# Mutating a nanobody against a bacterial DarT domain

The surface this nanobody covers on its target, a bacterial DarT domain-containing protein, is a short helical stretch, the loop that follows it, and an asparagine-rich loop from further along the chain. It offers a mix of rings to lean against and polar groups to hydrogen-bond with.

Target sequence: MTALNKIYLFRMTHIENIPHILQYGITHRNSQYSNKNYIPIGDNSIISTRNHYPLNSGKTIGDYIPFYFAIRTPMLYVIQKGFNGVASTKPTNIIYCVTSVQKILDSNLNFIFTDGHANNNLTSEYSKSQVYNIENILDHEAINCKDWKDENDLDKKRRKEAEFLLEADLPLNNILGYICYDKEAKDRLISYGIDVNKIVVRRQYYF

Starting nanobody: QVQLQESGGGLVQAGGSLRLSCAASGNTLSIYAMGWYRQAPGKEREFVAAINRRGVTAYADSVKGRFTISRDNAKNTVYLQMNSLKPEDTAVYYCASLNGDYWGQGTQVTVSS

Folding the sequences together gives this model.
Amino acid sequence: MTALNKIYLFRMTHIENIPHILQYGITHRNSQYSNKNYIPIGDNSIISTRNHYPLNSGKTIGDYIPFYFAIRTPMLYVIQKGFNGVASTKPTNIIYCVTSVQKILDSNLNFIFTDGHANNNLTSEYSKSQVYNIENILDHEAINCKDWKDENDLDKKRRKEAEFLLEADLPLNNILGYICYDKEAKDRLISYGIDVNKIVVRRQYYF
Amino acid sequence: QVQLQESGGGLVQAGGSLRLSCAASGNTLSIYAMGWYRQAPGKEREFVAAINRRGVTAYADSVKGRFTISRDNAKNTVYLQMNSLKPEDTAVYYCASLNGDYWGQGTQVTVSS
């Protein structure tokens, strides 16, 4: 049984959003502390169907702050490469904010999680009360795989994109650390006042 | 591959009603969450209503209480019942699967004052 403090959650964001995060944490777009100068990465269009997807609780995916359980997700690939009209974002400008399932529980925050990409028709939703069974729900081999393209398992991509959907702003003290692409990004994070021991450079977590 | 075709649009006076239909071919809709979007001239496309596989619905604030989304899986069709129509409801209405893969061609709704 995997300890919940070792189940990490990854939120990707543009590096220029980090100063706001350092003041208010990771905030939802509808928060009273939302970032008025937010710089999106990926698909943020109003025609995005994901944000309006009704979950079984009656809320939509857009009512939550999504985190991935995985790094090097298909979504990051799209963001870095710029497919389907999505403008590319250089990896030096993409920061992973890291928390854990245990940290969220310790803060008594509400959430749901999914066993794959949340708006995929095969994906199941799980309540907070089911979190102690998470090891049996998530496919850790798919989540941790380097390459989701597998002609013998066409569903692996969906399972790698398992999500944790937070129904709250994430307080700054829930952020365990920051992962960045290179020294340029690390130096910028330090210039924002982030303690160097909370910053890790991992080019292999990018494409 | 799913193909979506909207119908039921037209010209209606303010206060009137229309029922839009979205018929699918090529595969069943029963496994998809489905939605309606609209785009007025010179404006960005906006969300109207959605329904998941289990029948749970969501609505834009501007249409709550006036519009009702429903599905008939036996007919492979999703509906949008639009009541108490206003001129600002004038738009092209699009049916879509909420996994992002499939969009219809759209049907025009025009509400005269």
């Amino acid at each position: 049984m995997t300890a919940l403090n070792k189940i990490y959650l990854f939120r990707m964001t543009h590096i220029e959003n980090i100063p706001h995060i350092l003041q208010y944490g990771i905030t939802h777009r509808n928060s009273q502390y939302s970032n008025k100068n937010y710089i999106p990465i990926g698909d943020n269009s109003i025609i995005s169907t994901r944000n309006h997807y009704p979950l079984n609780s009656g809320k939509t995916i857009g009512d939550y702050i999504p985190f991935y359980f995985a790094i090097r997700t298909p979504m990051l690939y799209v963001i870095q490469k710029g497919f389907n009209g999505v403008a590319s974002t250089k990896p030096t400008n993409i920061i992973y904010c890291v928390t854990s399932v245990q940290k969220i529980l310790d803060s008594n925050l509400n959430f749901i999680f999914t066993d794959g990409h949340a708006n995929n028709n095969l994906t199941s939703e799980y309540s907070k009360s089911q979190v102690y069974n998470i090891e049996n729900i998530l496919d850790h081999e798919a989540i941790n795989c380097k390459d989701w393209k597998d002609e013998n398992d066409l569903d692996k991509k969906r399972r790698k994109e398992a999500e944790f959907l937070l129904e709250a702003d994430l307080p700054l003290n829930n952020i365990l650390g920051y992962i960045c692409y290179d020294k340029e990004a690390k130096d910028r994070l330090i210039s924002y006042g982030i303690d160097v021991n909370k910053i890790v450079v991992r080019r292999q977590y990018y494409f | 591959q799913v193909q979506l075709q909207e119908s039921g649009g037209g010209l209606v006076q303010a206060g009137g009603s229309l029922r839009l239909s979205c018929a699918a071919s090529g595969n069943t809709l029963s496994i998809y969450a489905m939605g309606w979007y609209r785009q007025a001239p010179g404006k960005e496309r906006e969300f109207v209503a959605a329904i998941n596989r289990r029948g749970v619905t969501a609505y834009a604030d501007s249409v709550k209480g006036r519009f009702t989304i429903s599905r008939d899986n036996a007919k492979n069709t999703v509906y949008l019942q639009m009541n108490s129509l206003k001129p600002e409801d004038t738009a092209v209405y699009y049916c879509a699967s909420l996994n992002g893969d499939y969009w219809g061609q759209g049907t025009q709704v025009t509400v005269s004052s």

The structures here are computer models, so every effect on binding is a prediction, with no measurement behind it. Residues are numbered sequentially along each chain, without an antibody numbering scheme.

At the start, the binder's framework residues Y37, F47 and W103 cover target T49 and H52. CDR2 lies along target P54 and N56, CDR1 reaches target Y53 and N121, and CDR3 meets target T49, Y53 and N119. Each mutant is compared with the parent sequence, meaning the best design so far.

## I31H

Owing to I31H, the complex is predicted to weaken. The binder's I31, in CDR1, only grazes target N121. With a more polar histidine there, the model finds no reliable binding arrangement, which so faint a contact does not explain.

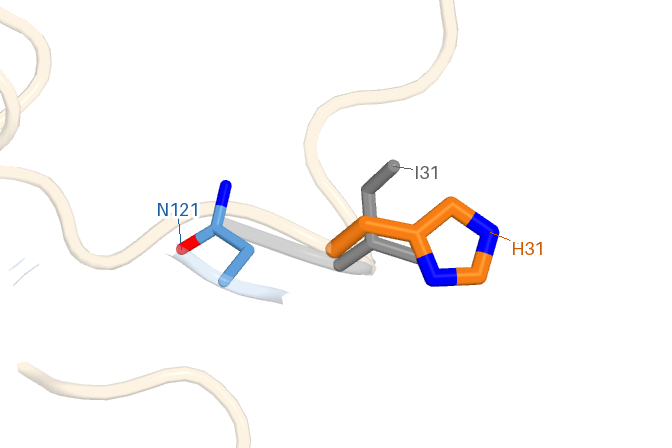
I31H near target N121, with the old side chain gray, the new one orange and target residues blue. In every panel, a dashed line is a polar contact in that particular model; the text counts only contacts that most of the models share.

## V56I and L98N

If we introduce V56I and L98N, what we see is much looser predicted binding. The binder's V56, in CDR2, skims target P54, L55, N56 and G58. Its L98, in CDR3, rests against target T49 and Y53 and makes backbone hydrogen bonds to T49 and N119. The mutant has no dependable placement. Losing leucine's hydrophobic surface is a plausible cause, though the two mutations are not separated here.

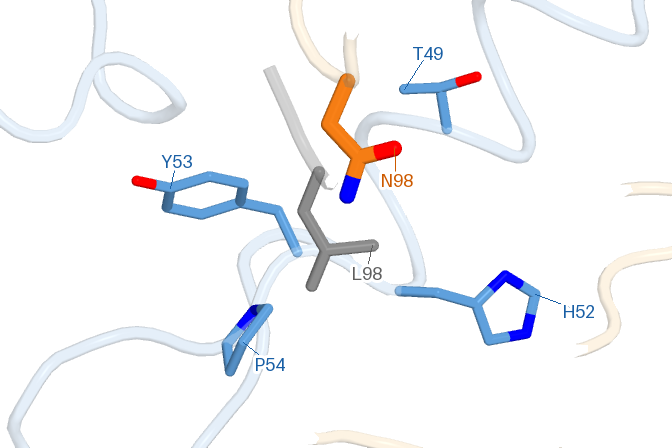
L98N with target T49, H52, Y53 and P54.

## R54P

What R54P does to predicted binding is reduce it sharply. The binder's R54, in CDR2, only brushes target N56, yet the proline mutant fails to settle on the target. Proline restricts the backbone and lacks an amide hydrogen, so it may distort the loop carrying the binder's hydrogen-bonding N52 and R53.

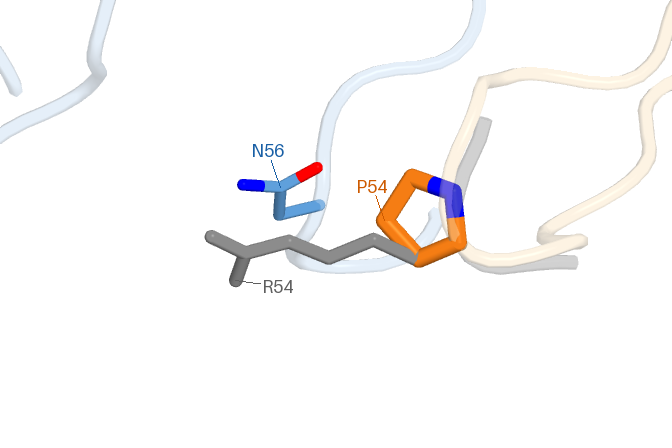
R54P beside target N56.

## I31L

Once I31L is introduced, the modelled interaction weakens greatly. Leucine keeps isoleucine's size and hydrophobicity but moves the branch point, and the docking becomes uncertain. The original glancing contact with target N121 cannot account for such a large effect.

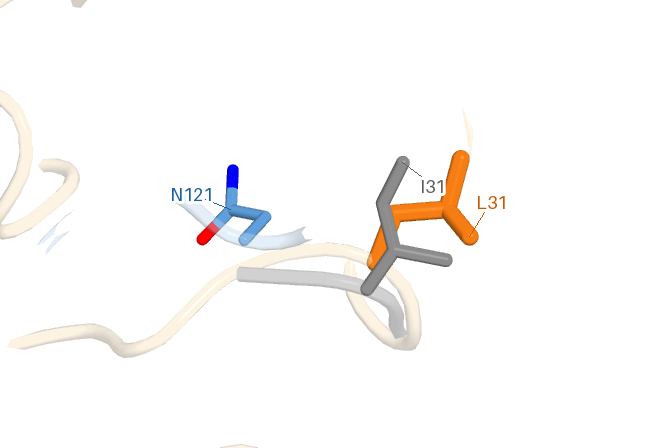
I31L beside target N121.

## I31V and V56Y

With I31V and V56Y, the complex is expected to weaken. The binder's V31 makes a backbone hydrogen bond to target N121, and its R53 now leans on that residue too. The larger Y56 lies against target L55 and N56.

However, the binder's N52 loses its hydrogen bond to target N56, and its Y37 and W103 no longer press on target T49. The local gains seem to cost more elsewhere, though neither mutation can be singled out.

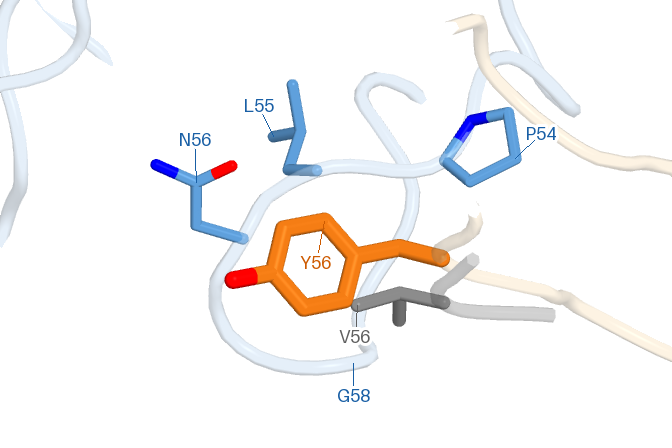
V56Y with target P54, L55, N56 and G58.

## L98D

If we introduce L98D, we see far looser predicted binding. The binder's leucine sits against target T49 and Y53, whereas the aspartate mutant has no convincing fit. A short, charged side chain probably cannot replace that nonpolar contact, and it is costly to strip of water.

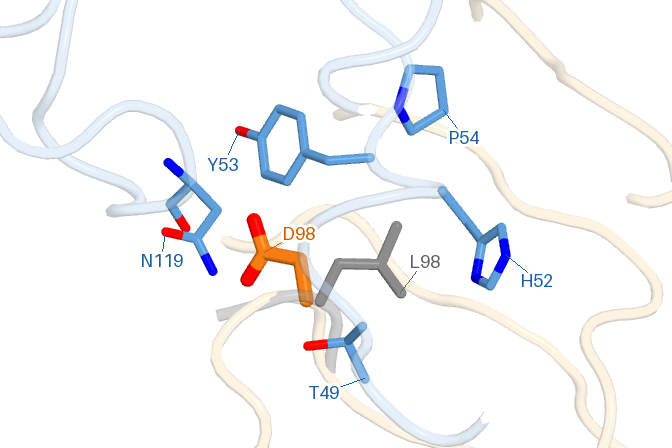
L98D laid onto the parent's pose, with target T49, H52, Y53, P54 and N119.

## R54T

The R54T mutant improves predicted binding. Where the binder's arginine merely grazed target N56, threonine hydrogen-bonds to it, and neighbouring binder R53 gains contact with target N121. A short polar side chain plausibly suits the asparagine's amide better than a long, flexible cation. R54T is carried forward in the parent sequence.

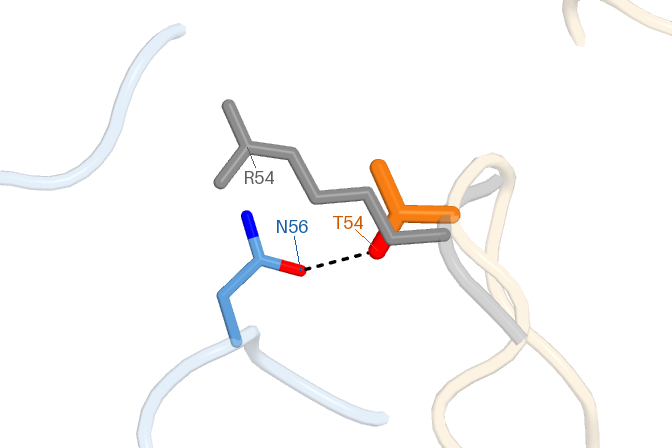
R54T beside target N56.

## S30R and V56I

Once S30R and V56I are introduced, the computed interaction weakens. Binder position 30, in CDR1, makes no lasting target contact as either serine or arginine. The binder's I56 skims target P54, L55 and N56 much as valine did, but no longer reaches G58. These small differences do not explain the decline.

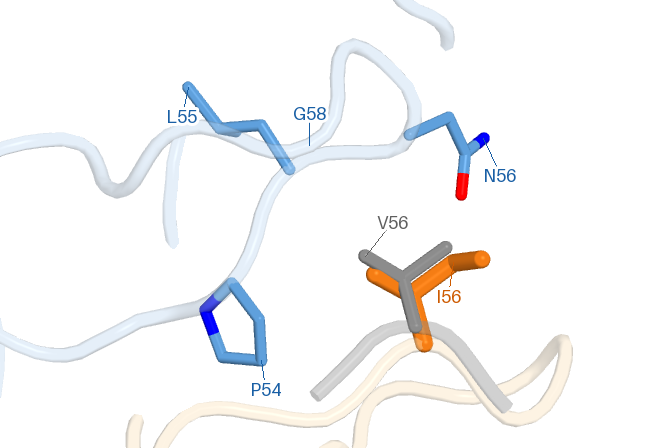
V56I with target P54, L55, N56 and G58.

## I31G and N99R

Owing to I31G and N99R, the complex is predicted to weaken greatly. In the current parent, the binder's I31 makes a backbone hydrogen bond to target N121, and its N99, in CDR3, lightly touches target T49 and N119. The mutant cannot be placed reliably. Glycine may loosen CDR1, or arginine may crowd CDR3, and the pair cannot tell us which.

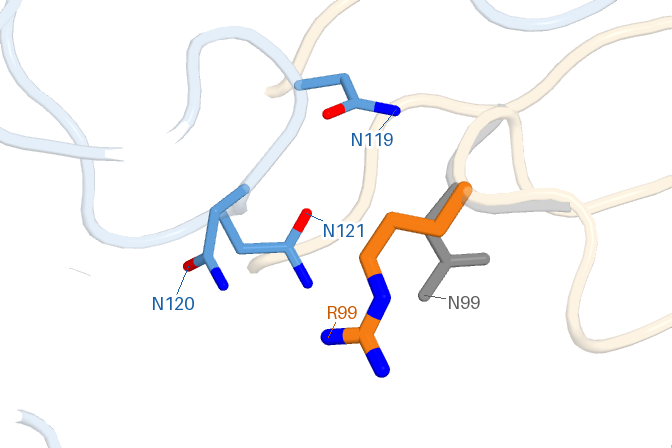
N99R with target N119, N120 and N121.

## I31H with T54 in place

If we introduce I31H into the T54 parent, predicted binding loosens. Histidine keeps the backbone hydrogen bond to target N121, which needs no particular side chain. The losses are further away: the binder's Y37 no longer hydrogen-bonds to target H52, and its L98 loses the backbone bond to target T49. That suggests a small shift in how the nanobody sits.

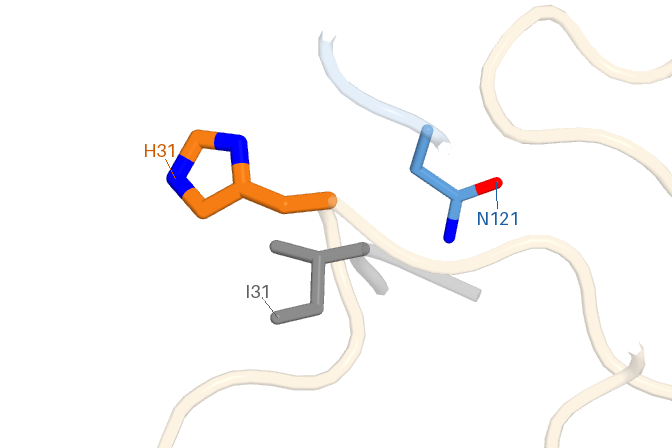
I31H in the T54 parent, beside target N121.

## I31H and T54E

What I31H and T54E together do to predicted binding is improve it. The binder's H31 keeps the backbone bond to target N121, while its E54 lies against target N56 in place of threonine's hydrogen bond. Binder L98 picks up a backbone hydrogen bond to target N119, and binder R53 stops leaning on target N121.

I31H alone does worse in this same parent, so T54E appears to make the difference, at least alongside histidine. Glutamate is never tested without H31, and the contacts do not show clearly why it helps. Both mutations join the parent sequence.

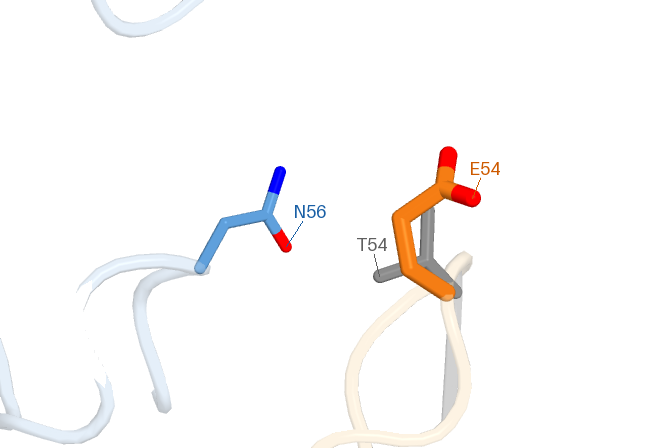
T54E beside target N56.

## G100T

Once G100T is introduced, the modelled interaction strengthens. Neither this parent's G100 nor the new threonine holds a lasting contact with the target, but their CDR3 neighbours change. The binder's N99 now hydrogen-bonds to target Y53 and the backbone of target N119. Its L98 gives up the backbone bond to N119 and gains contact with target H52.

Threonine allows fewer backbone shapes than glycine, so it may hold CDR3 in a more useful conformation. G100T is carried forward.

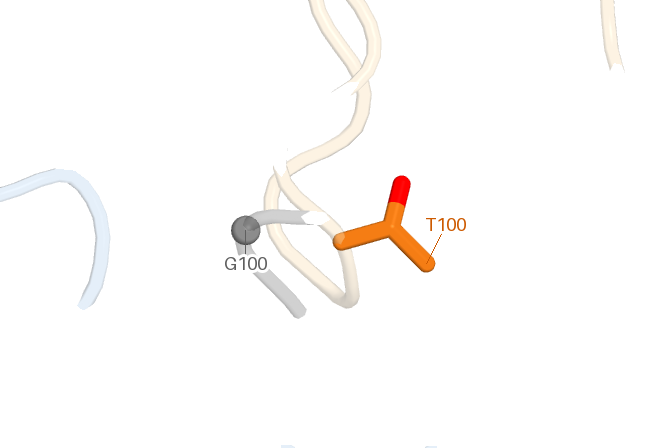
G100T, with no target residue close enough to be drawn.

## A50L

With A50L, the complex is expected to weaken severely. The binder's A50, in CDR2, sits against the ring of target P54, and with leucine the model finds no clear way to dock. There is probably little room beyond alanine's methyl group.

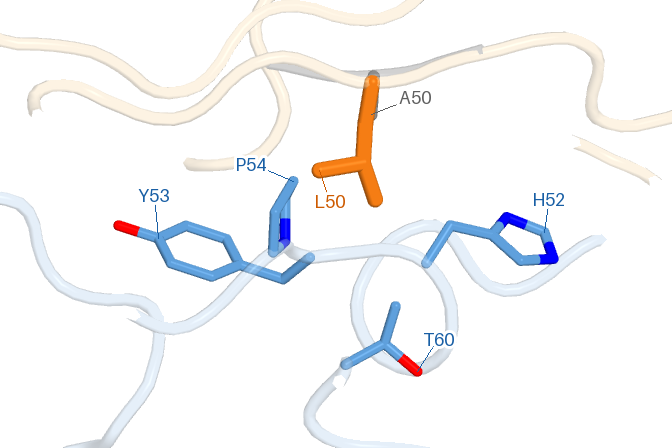
A50L laid onto the parent's pose, with target H52, Y53, P54 and T60.

## L98E

If we introduce L98E, we see much looser predicted binding. The binder's L98 now nestles against target T49, H52 and Y53, and the glutamate mutant has no trustworthy placement. As with aspartate, the likely problem is a charge where the target's rings favor a nonpolar partner, and extra length brings no rescue.

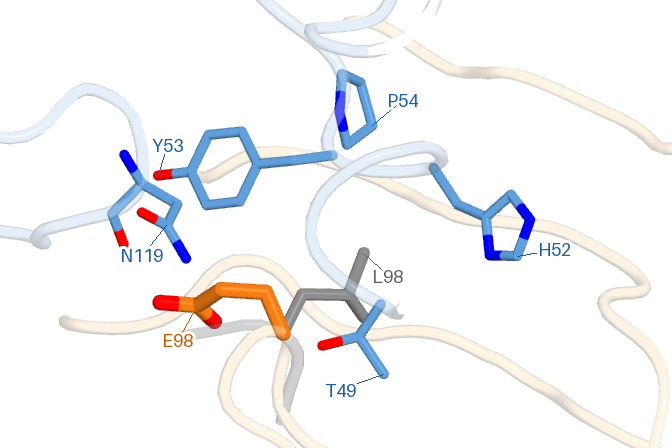
L98E laid onto the parent's pose, with target T49, H52, Y53, P54 and N119.

## A50Y

The A50Y mutant cuts predicted binding sharply. Alanine's close fit against target P54 gives way to an unresolved complex. Aromatic rings often stack well on proline, but the similar result with leucine suggests that space is the limit here.

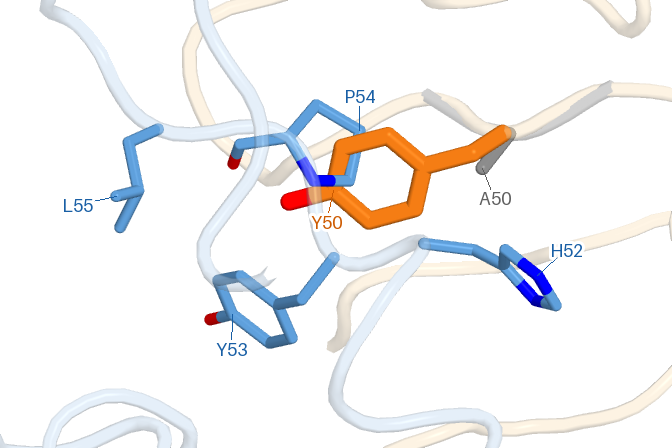
A50Y laid onto the parent's pose, with target H52, Y53, P54 and L55.

## What this target wants from a binder

The best design carries I31H, R54E (by way of threonine) and G100T. It is predicted to bind far better than the starting nanobody, and its interface is modelled with confidence.

Final nanobody: QVQLQESGGGLVQAGGSLRLSCAASGNTLSHYAMGWYRQAPGKEREFVAAINREGVTAYADSVKGRFTISRDNAKNTVYLQMNSLKPEDTAVYYCASLNTDYWGQGTQVTVSS

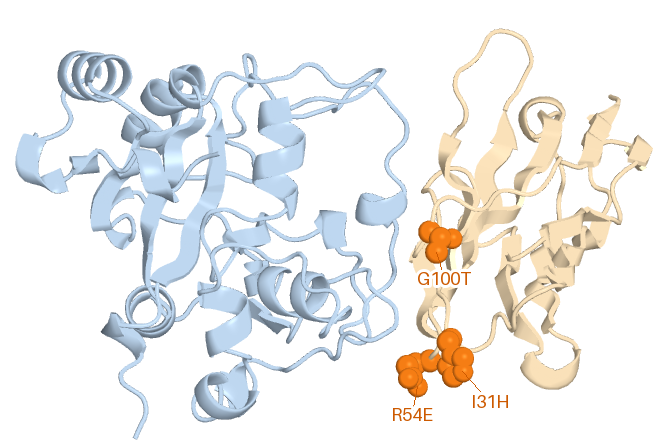
The whole final complex, with the target pale blue, the binder pale orange and the side chains that differ from the start as orange spheres.

The predictions favor a hydrophobic binder residue at 98 against target T49, H52 and Y53, and a small one at 50 against target P54. Around these, the binder's aromatic Y37, F47 and W103 cover target T49 and H52, while its Y32, A33 and A58 meet target N121, Y53 and P54 respectively. Those supporting positions are never mutated, so their roles rest on contacts alone.

On the polar side, the models favor keeping binder N52, which hydrogen-bonds to target N56 and the backbone of P54, and binder N99, which bonds to target Y53 and the backbone of N119. Binder position 54 does well with threonine, or with glutamate alongside H31. Threonine at binder position 100 seems to help indirectly, by shaping CDR3.

The predictions argue against acidic residues at binder position 98, bulk at 50 and proline at 54. Larger residues at 56 bring no benefit in the pairs tried. Binder position 31 calls for caution despite its modest contact, since the only replacement that appears in an improved design is histidine, paired with E54.